# A nanobody against an Enterococcus DUF2187 protein

The starting design was a nanobody (VHH) modelled against a DUF2187 domain-containing protein from Enterococcus, which it met with framework residues as well as its CDR2 and CDR3 loops.

Target sequence: MEVNDIVIVSDEFKTTNGYLIGHIGRVTSIKKEKDNPITVTFFHTDDIEIFHESELTILKMGESNGGN

Starting design: EVQLLESGGGEVQPGGSLRLSCAASGFTFSNYIMSWYRQAPGKQREWVSVITTDGKTHYAESVKGRFTISRDNAKNTLYLQMSSLRAEDTAVYYCTSLWINEEDPTRYSVYWGQGTLVTVKP

Structure prediction before any mutation:
Amino acid sequence: MEVNDIVIVSDEFKTTNGYLIGHIGRVTSIKKEKDNPITVTFFHTDDIEIFHESELTILKMGESNGGN
Amino acid sequence: EVQLLESGGGEVQPGGSLRLSCAASGFTFSNYIMSWYRQAPGKQREWVSVITTDGKTHYAESVKGRFTISRDNAKNTLYLQMSSLRAEDTAVYYCTSLWINEEDPTRYSVYWGQGTLVTVKP
């Protein structure tokens, strides 16, 4: 899983953010030292929440954008 | 101007089937991720299904095996085939579209339809 991947919050596994199931967002940060390392910013609300990768399904892999 | 117009809702008996349509205009349909959501009276809106630009599909567990999402890019139309309908499927069903700029994913657009009512009679 990479920054800029487009993800949906999955309901296949238990998630602490159940109200976000089916919401689509962009991976905006990955902090590998954290228990929930994946930061997602959601398109329709601009909400920001953290996840474990098991809570997310990749819909579209991000392309490198040269900004890093 | 972008428009999403749902149709195909109505009353159906338990175990019945309906096909919902969402006619899209004002954008390049094939570039959009398309989804269905629903909202039952007194409840929060919930996700039903999504279909990607390359045709991959995902479903909420409550509808998996009963509902099928599809798209016809030549007709700019999203579909939801619903089968084995239950009382808990009664809701207003909403079509939504999401476009994300490939070169700058901070640039995006989200659109919602007005909804079509599905009633599963007891």
């Amino acid at each position: 899983m990479e920054v800029n991947d487009i993800v949906i919050v999955s309901d296949e596994f238990k998630t602490t953010n159940g109200y976000l199931i089916g919401h689509i967002g962009r991976v905006t940060s990955i902090k590998k030292e954290k228990d929930n390392p994946i930061t997602v910013t959601f398109f329709h609300t601009d909400d920001i929440e953290i996840f474990h990768e098991s809570e997310l399904t990749i819909l579209k892999m991000g392309e490198s954008n040269g900004g890093n | 101007e972008v428009q999403l117009l749902e149709s195909g809702g109505g009353e159906v008996q338990p175990g019945g089937s309906l096909r919902l349509s969402c006619a899209a205009s004002g954008f390049t349909f094939s570039n959009y991720i398309m989804s269905w959501y629903r909202q039952a009276p007194g409840k929060q809106r919930e996700w039903v299904s999504v279909i990607t630009t390359d045709g991959k599909t995902h479903y909420a567990e409550s509808v998996k095996g009963r509902f099928t999402i599809s798209r016809d890019n030549a007709k700019n139309t999203l579909y939801l085939q619903m089968s084995s309908l239950r009382a808990e499927d009664t809701a207003v069903y909403y079509c939504t579209s999401l476009w994300i700029n490939e070169e700058d994913p901070t640039r995006y657009s989200v659109y919602w339809g007005q909804g079509t009512l599905v009633t599963v009679k007891p």

Residues are numbered sequentially along each chain, not by an antibody scheme. In CDR3, L98, I100, Y108 and V110 gathered around the target's F43, while P105 lay against target N4 and R26, and E102 formed a salt bridge with target K60. Framework W47 and CDR2 residue V50 covered the target's I8, and framework Y37 hydrogen-bonded to the backbone of target G22.

All structures and binding outcomes described here were computed, and none was checked by experiment. Each candidate was made from the running best, initially the starting design, and compared with it.

## V110I

V110, in CDR3, rested against the target's F43 and H44. Its mutation to isoleucine was predicted to be harmless but brought no gain, and it was not kept. I110 touched the same pair, suggesting that the site had room for an extra methyl group but little use for it.

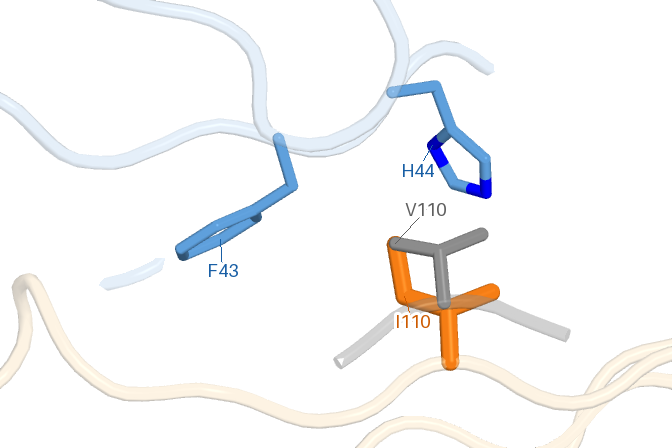
V110I beside target F43 and H44, with the old side chain in gray, the new one in orange and target residues in blue. Each close-up shows one of several predicted models, with close polar atoms joined by dashes; some don't hold up in repeat predictions, and the text doesn't count them.

## V110T

The same valine on target F43 and H44 next became threonine, which is similar in shape but polar. Predicted binding stayed about level, and valine was retained. T110 made no steady contact with the target, so packing at this position probably contributed little.

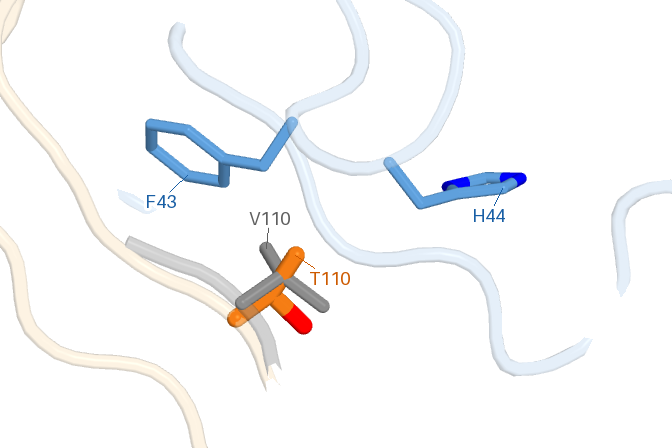
V110T with target residues F43 and H44.

## E103T

E103 in CDR3 had no lasting partner on the target. A threonine there left predicted binding essentially unchanged and was not adopted. T103 only grazed target E63, and the salt bridge between binder E102 and target K60 disappeared at no evident cost.

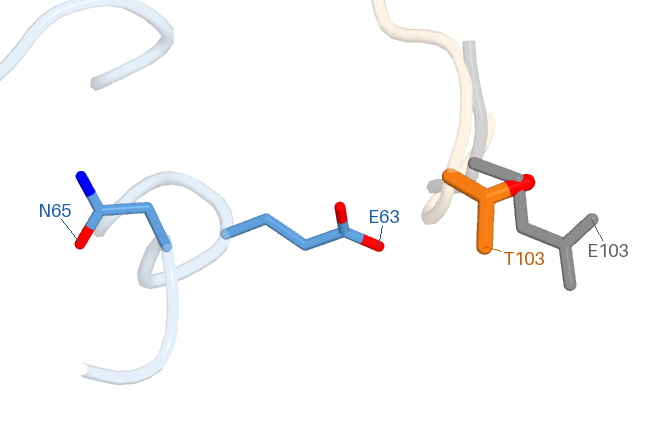
E103T with target residues E63 and N65.

## L98V

This mutation shortened L98, a CDR3 residue lying against target I24 and F43. It was predicted to be harmless, and the starting design remained the running best. Valine still reached both partners, which may explain why this hydrophobic patch tolerated the smaller side chain.

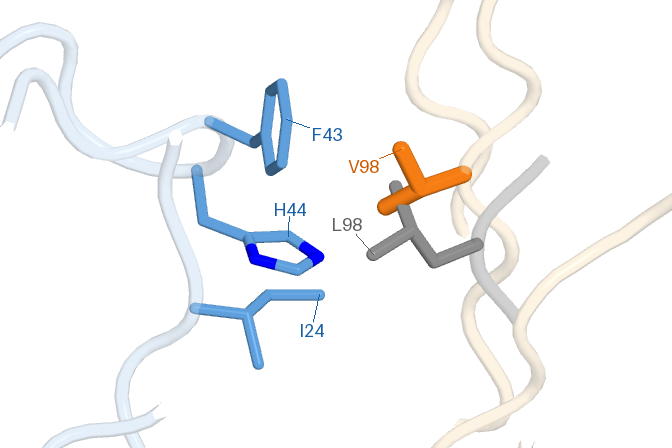
L98V with target residues I24, F43 and H44.

## V50Y

V50 in CDR2, which touched target I8, was replaced by the much larger tyrosine. The candidate was predicted to bind about as well as before and was set aside. Y50 still met I8, but the nanobody shifted, bringing its Y37 to target H23 and H44 and losing the salt bridge to target K60. The bulk seemed to be absorbed by repositioning.

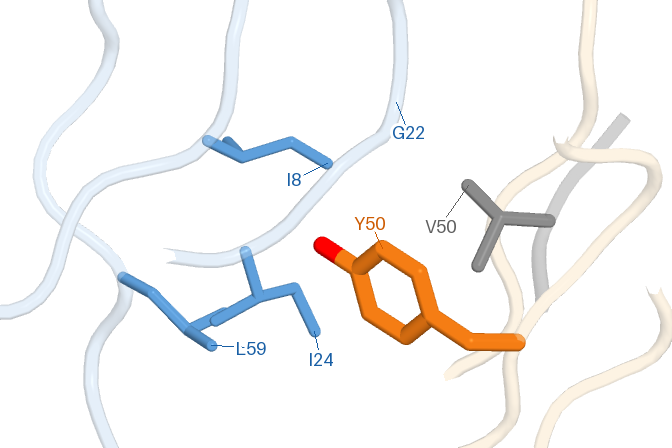
V50Y with target residues I8, G22, I24 and L59.

## H58I, W99Y and T106S

H58 in CDR2 brushed target T57 and L59; in CDR3, W99 had no steady contact and T106 just reached target R26. Together, the three mutations were predicted to be neutral, and none was carried forward. I58 settled against target I8, while Y99 and S106 stayed as peripheral as their predecessors. The added hydrophobic contact was apparently not enough to help this combination.

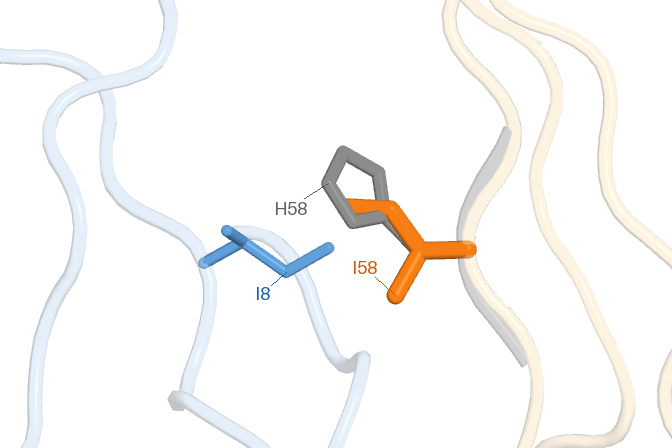
H58I with target I8, the old binder superimposed on the new pose.

## T52S, Y59L and V110I

In CDR2, T52 lightly touched target L59 and Y59 skimmed target D11, while CDR3's V110 sat on target F43 and H44. Mutating all three made no appreciable difference to predicted binding, so the running best stood. S52 and I110 preserved the old contacts, and the binder's new L59 lost only a marginal one, consistent with the flat result.

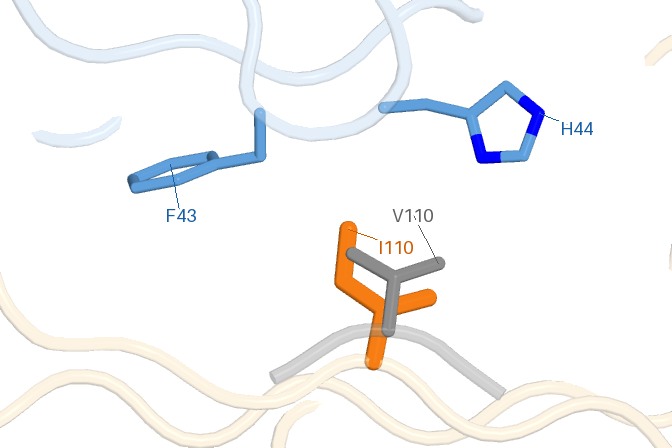
The V110I mutation of this candidate, with target F43 and H44.

## H58R

Binder H58, at the fringe of target T57 and L59, was changed to arginine. The mutation was predicted to be helpful, and this candidate became the running best. R58 lay against target I8. Elsewhere, binder I33 met target M61 and binder Y37 met target H23, although the E102 salt bridge was lost.

Arginine's long aliphatic stem can cover a hydrophobic residue while its charged tip stays in water. Isoleucine had also reached I8 in a candidate that gained nothing, however, so the benefit may have owed more to the adjustments elsewhere.

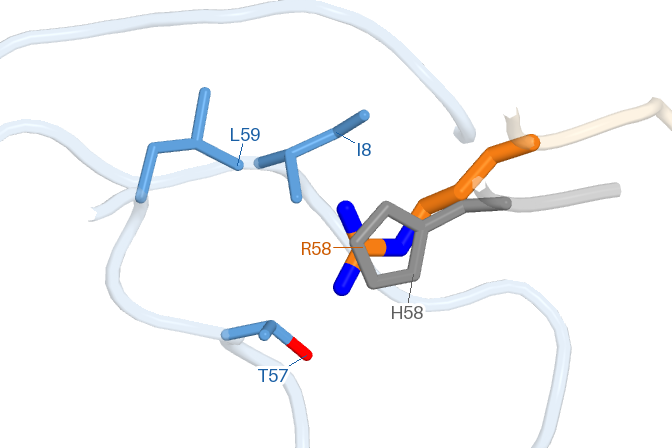
H58R with target residues I8, T57 and L59.

## E102K, T106R and S109E

In the new running best, E102 touched and hydrogen-bonded to target S64, T106 grazed target R26, and S109 had no steady partner. With these three CDR3 mutations, the nanobody was predicted to bind more tightly, and all were carried forward.

K102 lay against target M61 and N65 and hydrogen-bonded to the backbone of target G62. R106 pressed against target R26, and E109 both touched and hydrogen-bonded to N68, the target's last residue. CDR1 joined in, with N31 meeting target G66 and G67, and Y32 meeting N68. The likely gain was a broader hold on the target's glycine-rich C-terminal tail, though no single mutation could be credited.

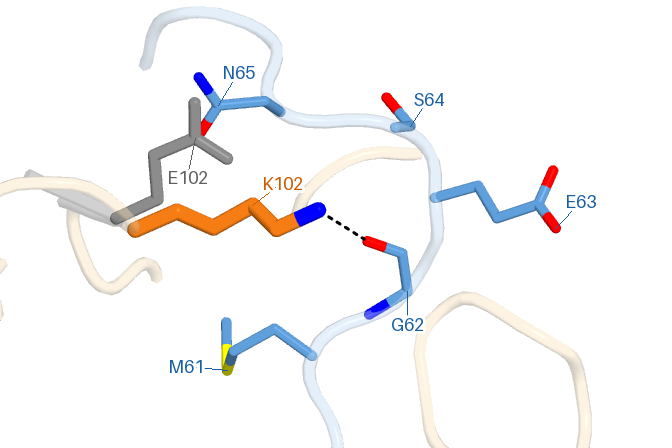
E102K with target residues M61, G62, E63, S64 and N65.

## P105N, Y108L and E109L

Within CDR3, P105 rested on target N4 and R26, Y108 on target F43, and E109 held target N68. The triple mutation was predicted to be very harmful and was discarded. In a shifted pose, N105 found hydrogen bonds to target N4 and K60, and L108 touched target I24 and F43, but L109 had no steady contact. Binder N31 and Y32 also let go of the tail. That loss plausibly outweighed the new contacts, although the three effects could not be separated.

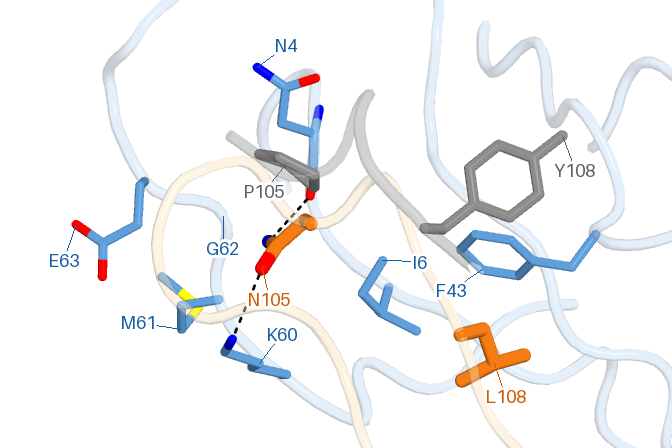
P105N and Y108L with target N4, I6, F43 and K60 through E63.

## T28R, T53A and W99S

T28 in CDR1 skimmed target G67 and N68, and T53 in CDR2 skimmed target G62. CDR3's W99 now lay against G67 and N68 and hydrogen-bonded to the backbone of target G66. The candidate was predicted to bind far more weakly, leaving the running best in place. None of the new residues held a steady contact, the pose moved, and binder N31 and Y32 lost the tail. Removal of the tryptophan, the most engaged of the three, was the likeliest cause.

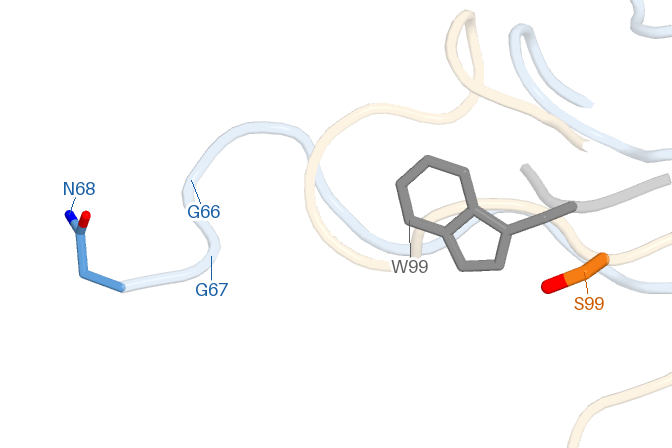
W99S with target residues G66, G67 and N68.

## T28R

Binder T28, in glancing contact with target G67 and N68, was now mutated alone. Predicted binding became tighter, making this the running best. R28 rested against N68 with no other contacts changing, so its greater reach probably added support for the end of the tail. The result also suggested that the preceding candidate had suffered from its other mutations.

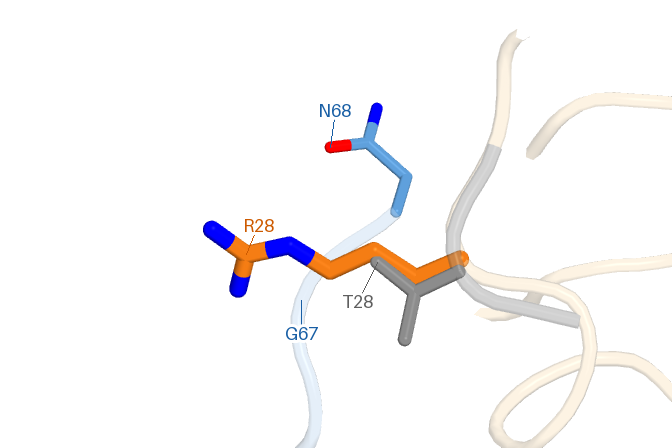
T28R with target residues G67 and N68.

## Y59R, I100E and E109L

Y59 in CDR2 barely reached target D11, whereas in CDR3, I100 covered target I6 and F43 and E109 bonded to target N68. These mutations were predicted to be strongly harmful and were dropped. R59 and L109 had no steady partners. E100 left the hydrophobic patch for a salt bridge with target K60, close to the like charge of target E63. The pose shifted, and binder R28 and N31 lost the tail. Either the uncovered patch or the released tail could have accounted for the decline.

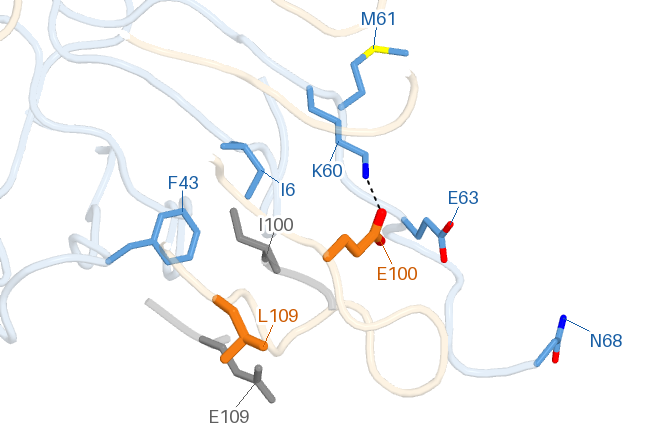
I100E and E109L with target I6, F43, K60, M61, E63 and N68.

## R28W, Y32R and E109R

R28 and Y32 of CDR1 and E109 of CDR3 all converged on target N68. Replacing them gave much weaker predicted binding, and the running best was kept. R32 hydrogen-bonded to the backbone of N68, but W28 only brushed target S64 and R109 had no stable contact. Binder N31 and W99 also lost their links to target G66. The combination seemed to dismantle much of the cradle around the tail.

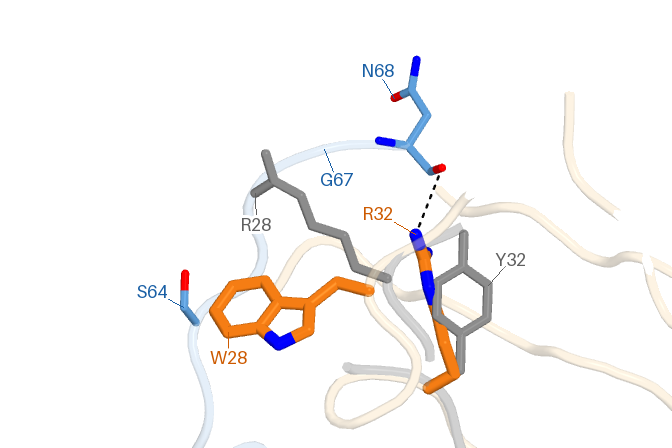
R28W and Y32R with target residues S64, G67 and N68.

## W99Y

Binder W99, bonded to the backbone of target G66 and lying against G67 and N68, became tyrosine. This single mutation was predicted to be very harmful and was not kept. Y99 hydrogen-bonded to target N68, but binder R28 and Y32 no longer touched that residue and E109 lost its hydrogen bond to it. The broad indole probably positioned the tail for these other residues. The same mutation had been tolerated in an earlier combination, when position 99 had no steady contact to lose.

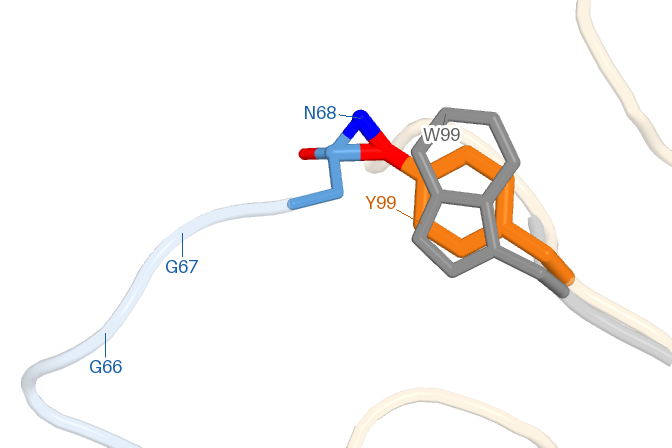
W99Y with target residues G66, G67 and N68.

## T96V

T96, at the base of CDR3, touched target H44 and hydrogen-bonded to it. With valine there, the nanobody was predicted to bind far more weakly, so threonine stayed. V96 kept the packing but lacked the hydroxyl for the bond, and binder N31 lost its packing against target G66. Since the two side chains are nearly the same size, the missing hydrogen bond was the probable cause.

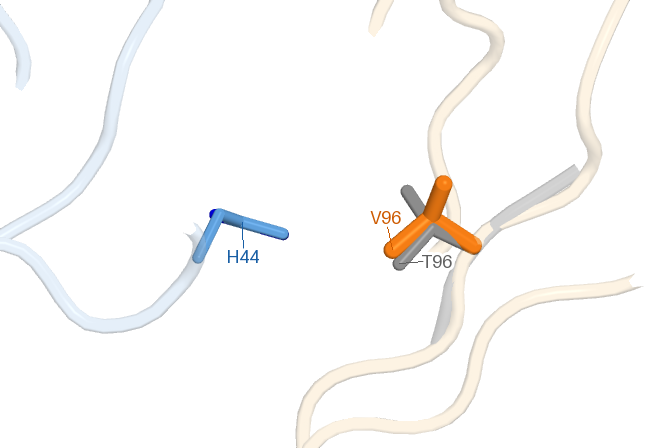
T96V with target residue H44.

## W99S

Binder W99, which spanned target G66 to N68, was changed to serine with no accompanying mutation. Predicted binding weakened sharply, and the candidate was rejected. S99 made no steady contact, and binder R28 and N31 lost the tail as well. Since neither serine nor tyrosine could stand in, the site appeared to need tryptophan's particular pairing of a wide ring and a hydrogen-bond donor.

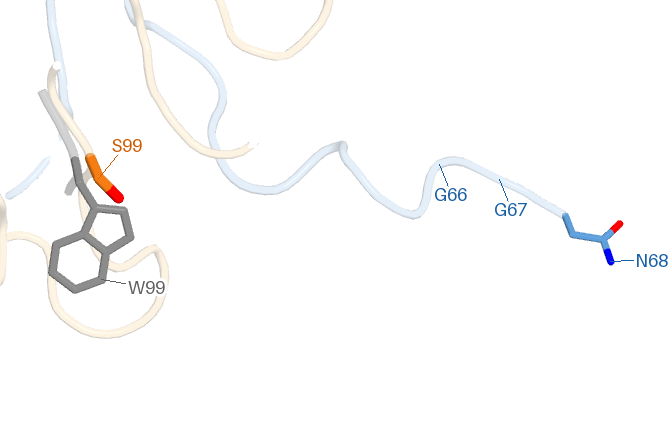
W99S alone, with target residues G66, G67 and N68.

## The final design

The overall best was the candidate that added T28R alone to H58R, E102K, T106R and S109E. It was predicted to bind far more tightly than the starting design, although confidence in its modelled interface was only moderate.

Final sequence: EVQLLESGGGEVQPGGSLRLSCAASGFRFSNYIMSWYRQAPGKQREWVSVITTDGKTRYAESVKGRFTISRDNAKNTLYLQMSSLRAEDTAVYYCTSLWINKEDPRRYEVYWGQGTLVTVKP

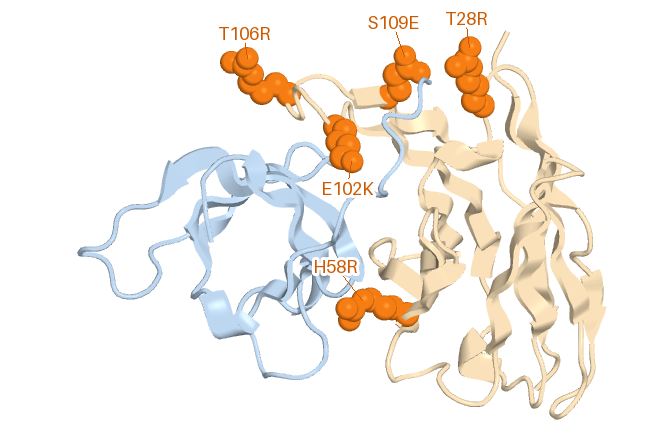
The final complex, with the target in pale blue, the binder in pale orange and side chains that differ from the start as orange spheres.

## What this target wants from a binder

The predictions favored hydrophobic cover for the target's I6, I24 and F43, supplied by binder L98, I100 and Y108, together with a hydroxyl at binder position 96 to bond with target H44. Arginine suited position 58, beside target I8. Binder positions 50, 98 and 110 tolerated the replacements tried but gained nothing from them.

They also favored a hold on the target's C-terminal tail. Tryptophan at binder position 99 appeared central, with N31 along the tail's backbone and a long R28, an aromatic Y32 and a hydrogen-bonding E109 around target N68. Binder K102, bonded to the backbone of target G62 and E63 in the final model, and R106, against target R26, arrived with E109 and were supported only as a group.

The clearest changes to avoid, by these predictions, were shrinking W99 once the tail was engaged and removing the hydroxyl of T96. Every candidate that replaced E109 also fared much worse, as did the one that put a charge at position 100, though other mutations always accompanied these. New polar contacts elsewhere did not make up for a loosened tail.